# Shaping a minibinder against a salmonid Ras-associating domain-containing protein

The target is a Ras-associating domain-containing protein from Salmonidae, and the sequence here may be a single domain of it. The site spans several strands, their neighbouring loops and a little helix, mixing hydrophobic side chains with arginines and exposed backbone.

Target sequence: MLAGRSSKRQLFLLPGGIERHLKIKTCSVSLDAIEELCNEIGLHRLESMDEYAIFLVTHRGQNVRPLNKREYILDIATEAEPVDSNYSLWFRRVIWTQPLKFDNELCVTMHYNQV

Starting 64-residue minibinder: SSMSPEDKRIFQRAQKTYFRLLRRAKEVEGSGDEAERAALQRALNAVDDFFFLFLLEQARKAAQ

Modelled complex:
Amino acid sequence: MLAGRSSKRQLFLLPGGIERHLKIKTCSVSLDAIEELCNEIGLHRLESMDEYAIFLVTHRGQNVRPLNKREYILDIATEAEPVDSNYSLWFRRVIWTQPLKFDNELCVTMHYNQV
Amino acid sequence: SSMSPEDKRIFQRAQKTYFRLLRRAKEVEGSGDEAERAALQRALNAVDDFFFLFLLEQARKAAQ
């Protein structure tokens, strides 16, 4: 009661365009979600958990930042909602943190790698 | 949602490609060809980077 809301089902966006809801407690930090989601994706566990982070997307897609592993997820969500009610939390690799245009190497890679 | 029909089709095709690659990566997980497994992982990462950039752009379009 004194902590207010003790948990929330928080939406995360995952590789492959998958959406998942996790039960997030007031004491849950970004690392807790990373660990749970790494287990979910299986093949990506062979990559180090250090290669993944939770990203906060606000301001209608114009602001993107990784969360530190010790940030409390519910605090982040509470602070983001008034800024952008459509904020999103993304679970993804930290590599390639700079935005690239769709006509860059990514588009060429997808064009050539038709496996 | 605000995604156009053409953008939904692109998203769905990319998603099918991602899951096809994921299925193949799982099929070869136990094989001895590490170069092939690495190439599949690079392709998966490239498609996931596409998803991120694509959906980020969709959010920006919806704001206008």

The binder's first helix meets the target around Pro15 and Gly16, while its second runs past target Trp90, Arg92 and Val57 toward Arg60. All structures and binding effects described here come from computation, not experiment. Substitutions are always in the binder, and each variant is built from and compared with the working design, the best so far.

## The strand face and its borders

The variant combining p.Phe11His and p.Ala59Tyr is predicted to bind worse. Originally, Phe11 grazes target Gly17, and Ala59 grazes target Arg60 and Gly61. The variant cannot be placed reliably, so contacts do not reveal which substitution is responsible.

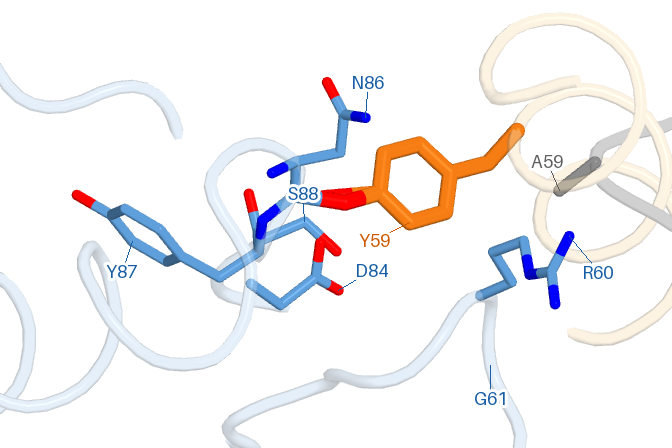
Binder p.Ala59Tyr is shown near target Arg60, Gly61 and Asp84, with the old side chain gray, the new one orange and target residues blue. The close-ups each come from a single predicted structure, whose polar contacts are dashed; a bond that most other predictions lack is treated as absent in the text.

With p.Phe11Trp and p.Leu55Tyr, the predicted effect is positive. Trp11 rests against target Gly17, which phenylalanine only brushed. Tyr55 keeps leucine's contact with target Trp90 and adds Leu13 and Ser88, while the pose shifts and binder Phe51 also reaches Gly17. The larger aromatics plausibly cover more surface, and both enter the working design.

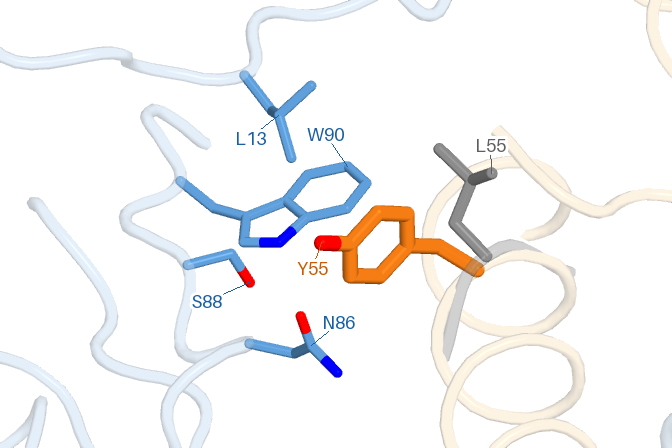
Binder p.Leu55Tyr appears with target Leu13, Ser88 and Trp90.

Pairing p.Ala35Gly with p.Tyr55Leu has a strongly negative predicted effect. Ala35 has no steady target contact, whereas Tyr55 meets target Leu13, Ser88 and Trp90. No dependable pose emerges. Losing the ring may cost packing, and flexible glycine may weaken the second helix.

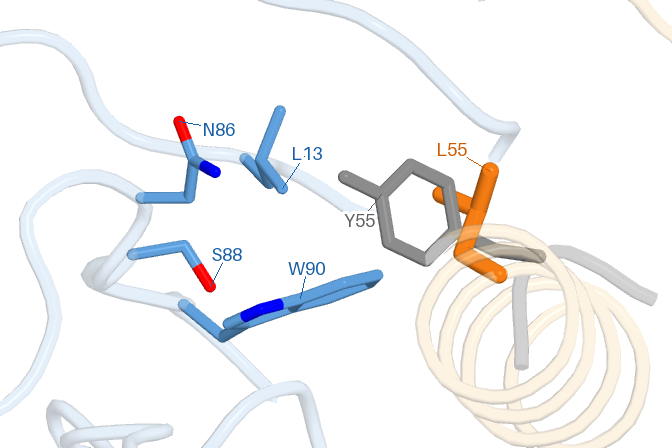
Binder p.Tyr55Leu appears with target Leu13, Ser88 and Trp90.

The p.Arg20Ser variant is predicted to bind about as well as the working design. Neither residue at this first-helix position steadily touches the target, although the pose shifts and binder Asp49 loses a hydrogen bond to target Thr97. Arg20 stays.

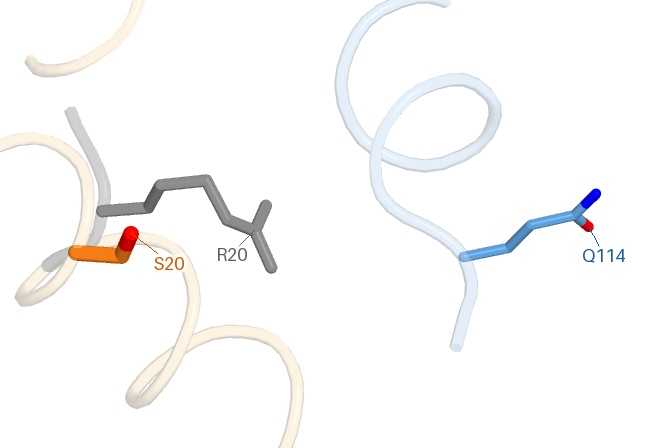
Binder p.Arg20Ser is drawn with target Gln114.

Together, p.Ala38Arg and p.Ala59Glu give a variant predicted to bind better. Position 38 makes no steady contact before or after. Glu59 lies against target Arg60, as alanine did, and adds a salt bridge, while binder Tyr55 loses target Ser88. Charge pairing is a plausible contributor, though it is not tested alone. Both substitutions are kept.

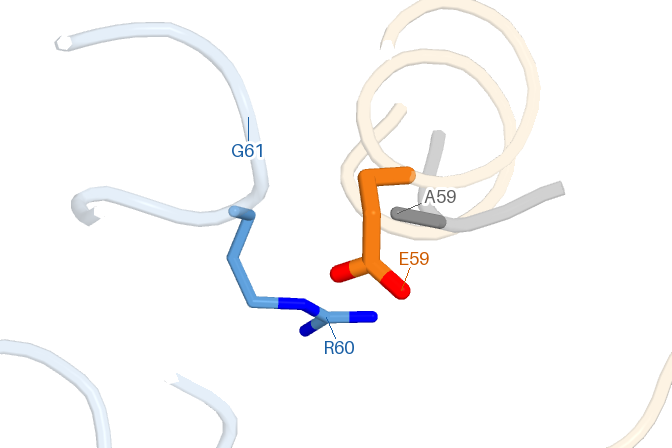
Binder p.Ala59Glu sits beside target Arg60 and Gly61.

## Along the second helix

The predicted effect of p.Ala39Trp with p.Asp48Leu is strongly negative. Ala39 has no regular partner, but Asp48 touches target Pro15 and hydrogen-bonds to the Gly16 backbone. Leucine's side chain cannot make that bond, which may explain why the variant finds no reliable placement.

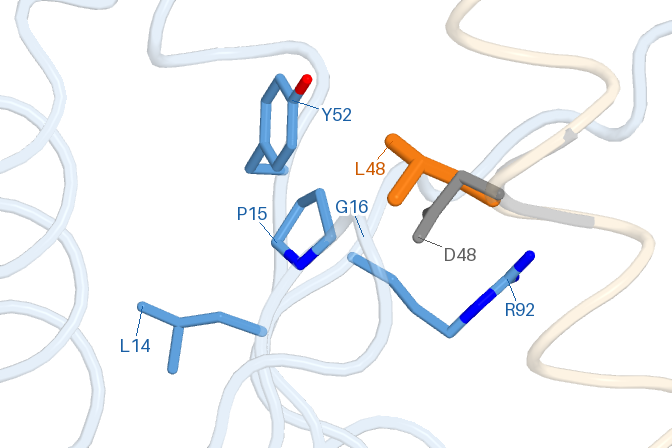
Binder p.Asp48Leu, laid onto the earlier design's pose, is shown with target Pro15, Gly16 and Arg92.

A variant carrying p.Ala39Leu and p.Ala63Trp is predicted to bind worse. Position 39 still makes no steady contact, and Trp63 meets target Arg60 just as alanine did. The pose shifts, binder Asp48 gains bonds to target Arg92, and binder Glu59 loses its salt bridge. The bulky ring may disturb this end of the helix.

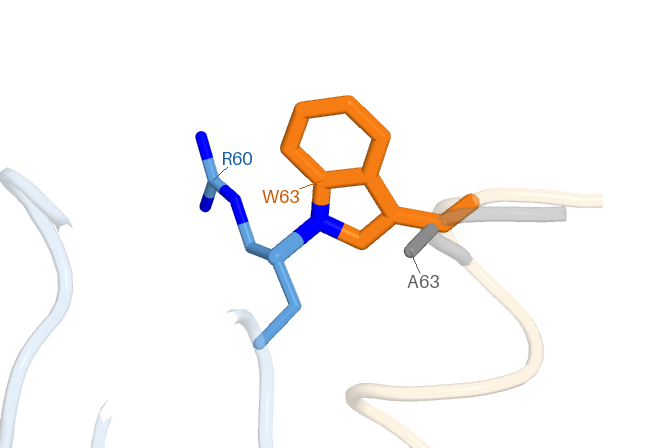
Binder p.Ala63Trp lies next to target Arg60.

On its own, p.Asp49Asn is predicted to make binding far worse. Asp49 forms a salt bridge with target Arg92 and leans on Trp96, whereas Asn49 offers only a hydrogen bond to Arg92. As the pose shifts, binder Gln15 and Asp48 lose bonds to the target backbone, and Leu56 loses target Val57. Since the two side chains are similar in size, charge probably matters, and a new bridge from binder Asp48 to Arg92 does not compensate.

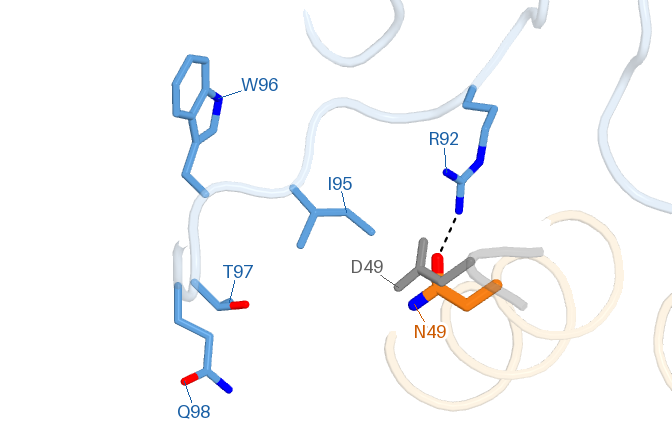
Binder p.Asp49Asn is shown with target Arg92, Trp96 and Thr97.

For p.Gln41Tyr with p.Phe52Gln, the predicted effect is roughly neutral. Gln41 only skims target Glu47, while Tyr41 hydrogen-bonds to it and contacts Arg93 in a shifted pose. Phe52 touches target Val57, Val64, Trp90, Arg92 and Trp96, but Gln52 just meets Trp90 and hydrogen-bonds to Arg92. Gains and losses may cancel, and the pair is not kept.

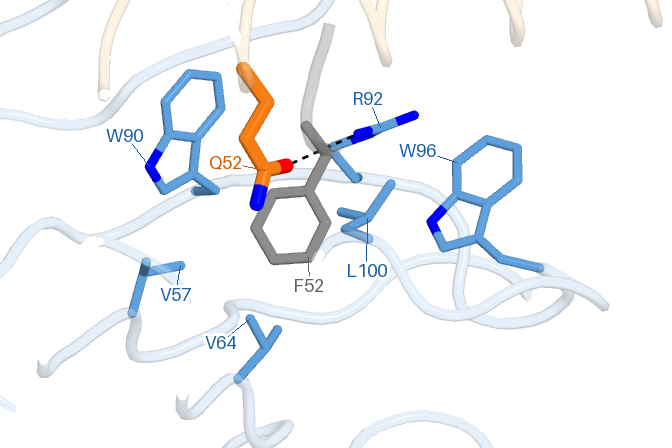
Binder p.Phe52Gln sits among target Val57, Val64, Trp90, Arg92 and Trp96.

With p.Ala39Gly and p.Phe51Asn, the design is predicted to bind worse. Position 39 remains without a partner. Phe51 covers target Gly16 and Gly17, which Asn51 hardly reaches. Glycines leave backbone open to a flat ring, so lost packing may outweigh contacts gained elsewhere, although Gly39 could also loosen the binder's helix.

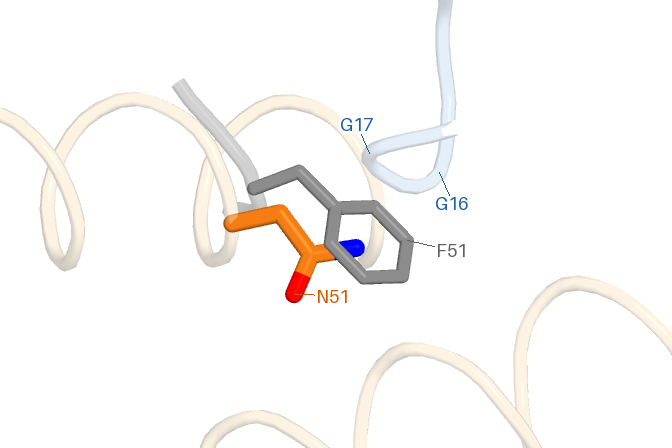
Binder p.Phe51Asn is drawn beside target Gly16 and Gly17.

## The edge near target His44 and Arg45

Introducing p.Arg37Ala and p.Leu44Ala has a positive predicted effect. Neither second-helix position steadily contacts the target, before or after, so the cause seems indirect. Elsewhere, binder Phe19 gains target Gly16, and binder Glu29 touches and hydrogen-bonds to target His44. Both alanines join the working design.

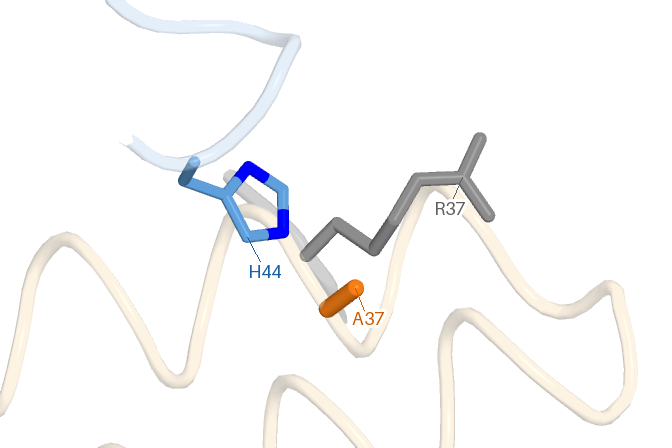
Binder p.Arg37Ala is shown with target His44.

Predicted binding is essentially unchanged by p.Glu34Asp. Both acids form a salt bridge with target Arg45, suggesting that either length serves. New hydrogen bonds from binder Glu29 and Gln41 bring no clear advantage, and Glu34 stays.

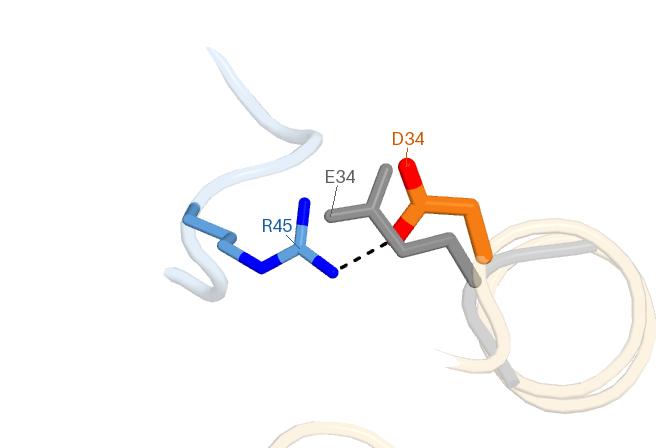
Binder p.Glu34Asp appears with target Arg45, the old binder laid onto the new pose.

The variant with p.Gln41Tyr alone is predicted to bind better. Glutamine only brushes target His44 and Glu47, whereas tyrosine settles against His44. That packing apparently outweighs the loss of binder Glu29's contacts with His44 and Glu59's salt bridge to target Arg60. Tyr41 is kept. The result hints that p.Phe52Gln was a cost earlier, though the background and tyrosine's contacts differ.

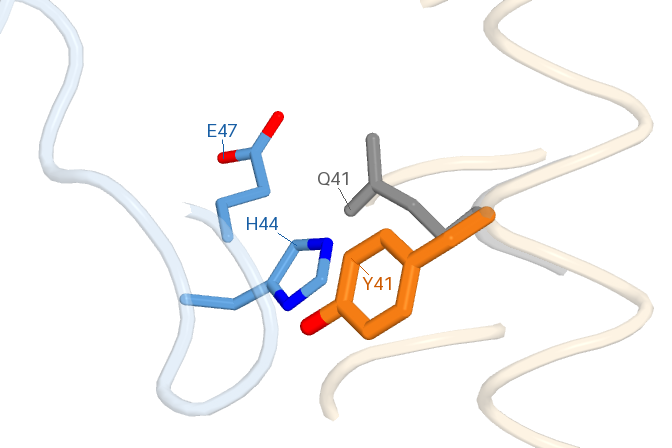
Binder p.Gln41Tyr lies near target His44 and Glu47.

## Where both helices meet the target

Combining p.Phe19Asn and p.Glu59Val gives a strongly negative predicted effect. Phe19 lies against target Gly16 and Ile18, while Asn19 holds no steady contact. Val59 still touches target Arg60 and removes a like charge near target Asp84. With Glu59's salt bridge already absent, losing the Phe19 ring is the likelier cause, though neither substitution is isolated.

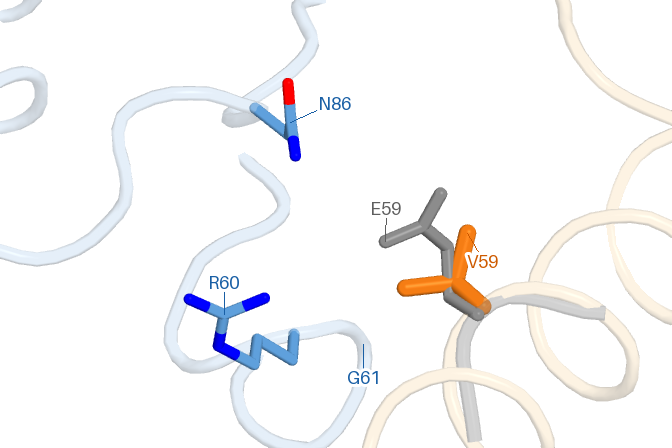
Binder p.Glu59Val is drawn with target Arg60, Gly61 and Asn86.

The variant bearing p.Trp11Ile and p.Leu56Glu is predicted to bind far worse. Beforehand, Trp11 covers target Gly17 and Leu56 nestles among target Val57, Gly61 and Val64. The new pose is too uncertain to interpret, but removing a flat ring and pushing a charge against valines could both be costly.

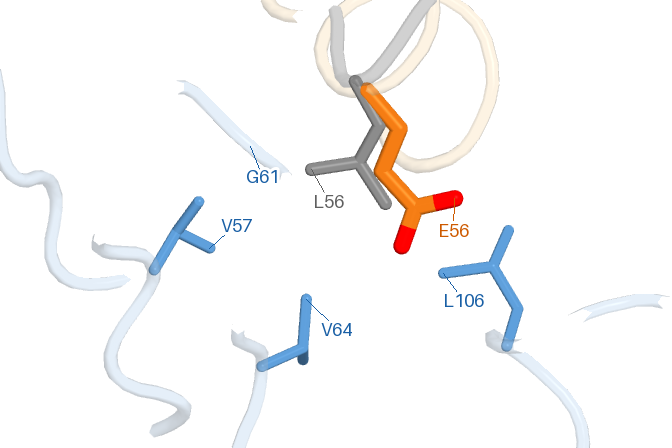
Binder p.Leu56Glu, laid onto the earlier design's pose, is shown with target Val57, Gly61 and Val64.

Made in the current working design, p.Asp49Asn has a negative predicted effect. Asp49 bridges to target Arg92, touches Trp96 and hydrogen-bonds to Thr97's backbone and side chain. Asn49 manages only a hydrogen bond to Arg92, and binder Leu53 also loses Trp96. Binder Glu59 regains its salt bridge, yet the charge at 49 appears to matter more.

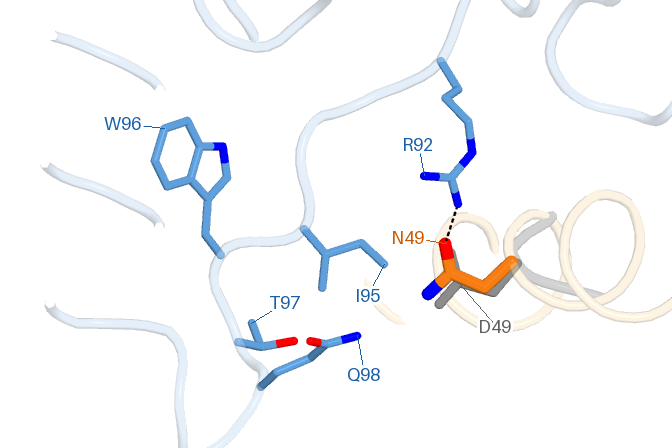
Binder p.Asp49Asn appears beside target Arg92, Trp96 and Thr97.

With p.Gln15Met and p.Tyr18Arg, the design is predicted to bind far worse. Gln15 hydrogen-bonds to the backbone of target Gly16 and Gly17, whereas Met15 merely grazes Gly16. Arg18 keeps tyrosine's contacts with target Pro15 and Gly16, but the pose shifts, and binder Phe19 loses its packing and Asp49 its bond to the target Thr97 backbone. Either substitution could be unseating the first helix.

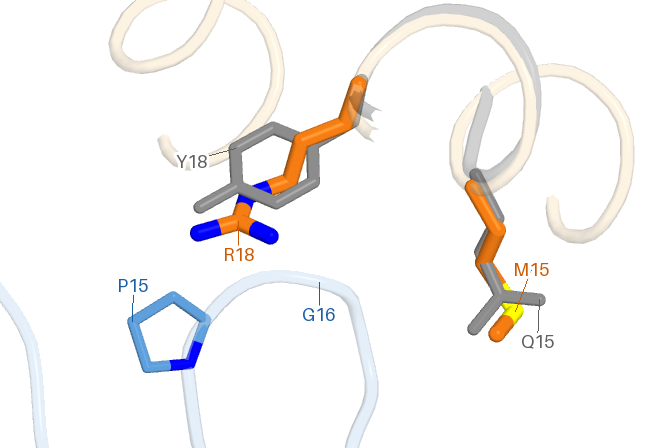
Binder p.Gln15Met and p.Tyr18Arg appear with target Pro15 and Gly16, the old binder laid onto the new pose.

## The whole interface

The best design carries p.Phe11Trp, p.Arg37Ala, p.Ala38Arg, p.Gln41Tyr, p.Leu44Ala, p.Leu55Tyr and p.Ala59Glu. It is predicted to bind far better than the start, with a confidently modelled interface.

Final sequence: SSMSPEDKRIWQRAQKTYFRLLRRAKEVEGSGDEAEARALYRAANAVDDFFFLFYLEQERKAAQ

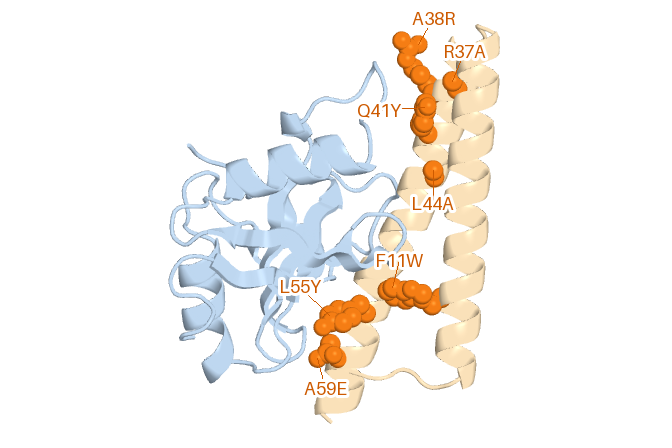
The final complex shows the target in pale blue and the binder in pale orange, with side chains that differ from the start as orange spheres.

The predictions most directly favor aspartate at binder position 49, facing target Arg92 and Thr97, and tyrosine at 41, against target His44. Evidence from paired substitutions suggests covering the target's Pro15 to Ile18 stretch with aromatics at binder positions 11, 18, 19 and 51, while Gln15 and Asp48 hydrogen-bond to its backbone. The target's strand face appears to suit binder Phe52, Tyr55 and Leu56. At the edges, acids at binder positions 29, 34 and 59 complement target Arg45 and Arg60, though the bridge to Arg60 is dispensable, and alanines at 37 and 44 are favored as a pair.

The predictions argue against neutralizing binder Asp49 and, less directly, against removing those backbone bonds, shrinking the rings over the target's glycines, placing a charge at 56, adding bulky aromatics at 59 or 63, or putting glycine in the second helix.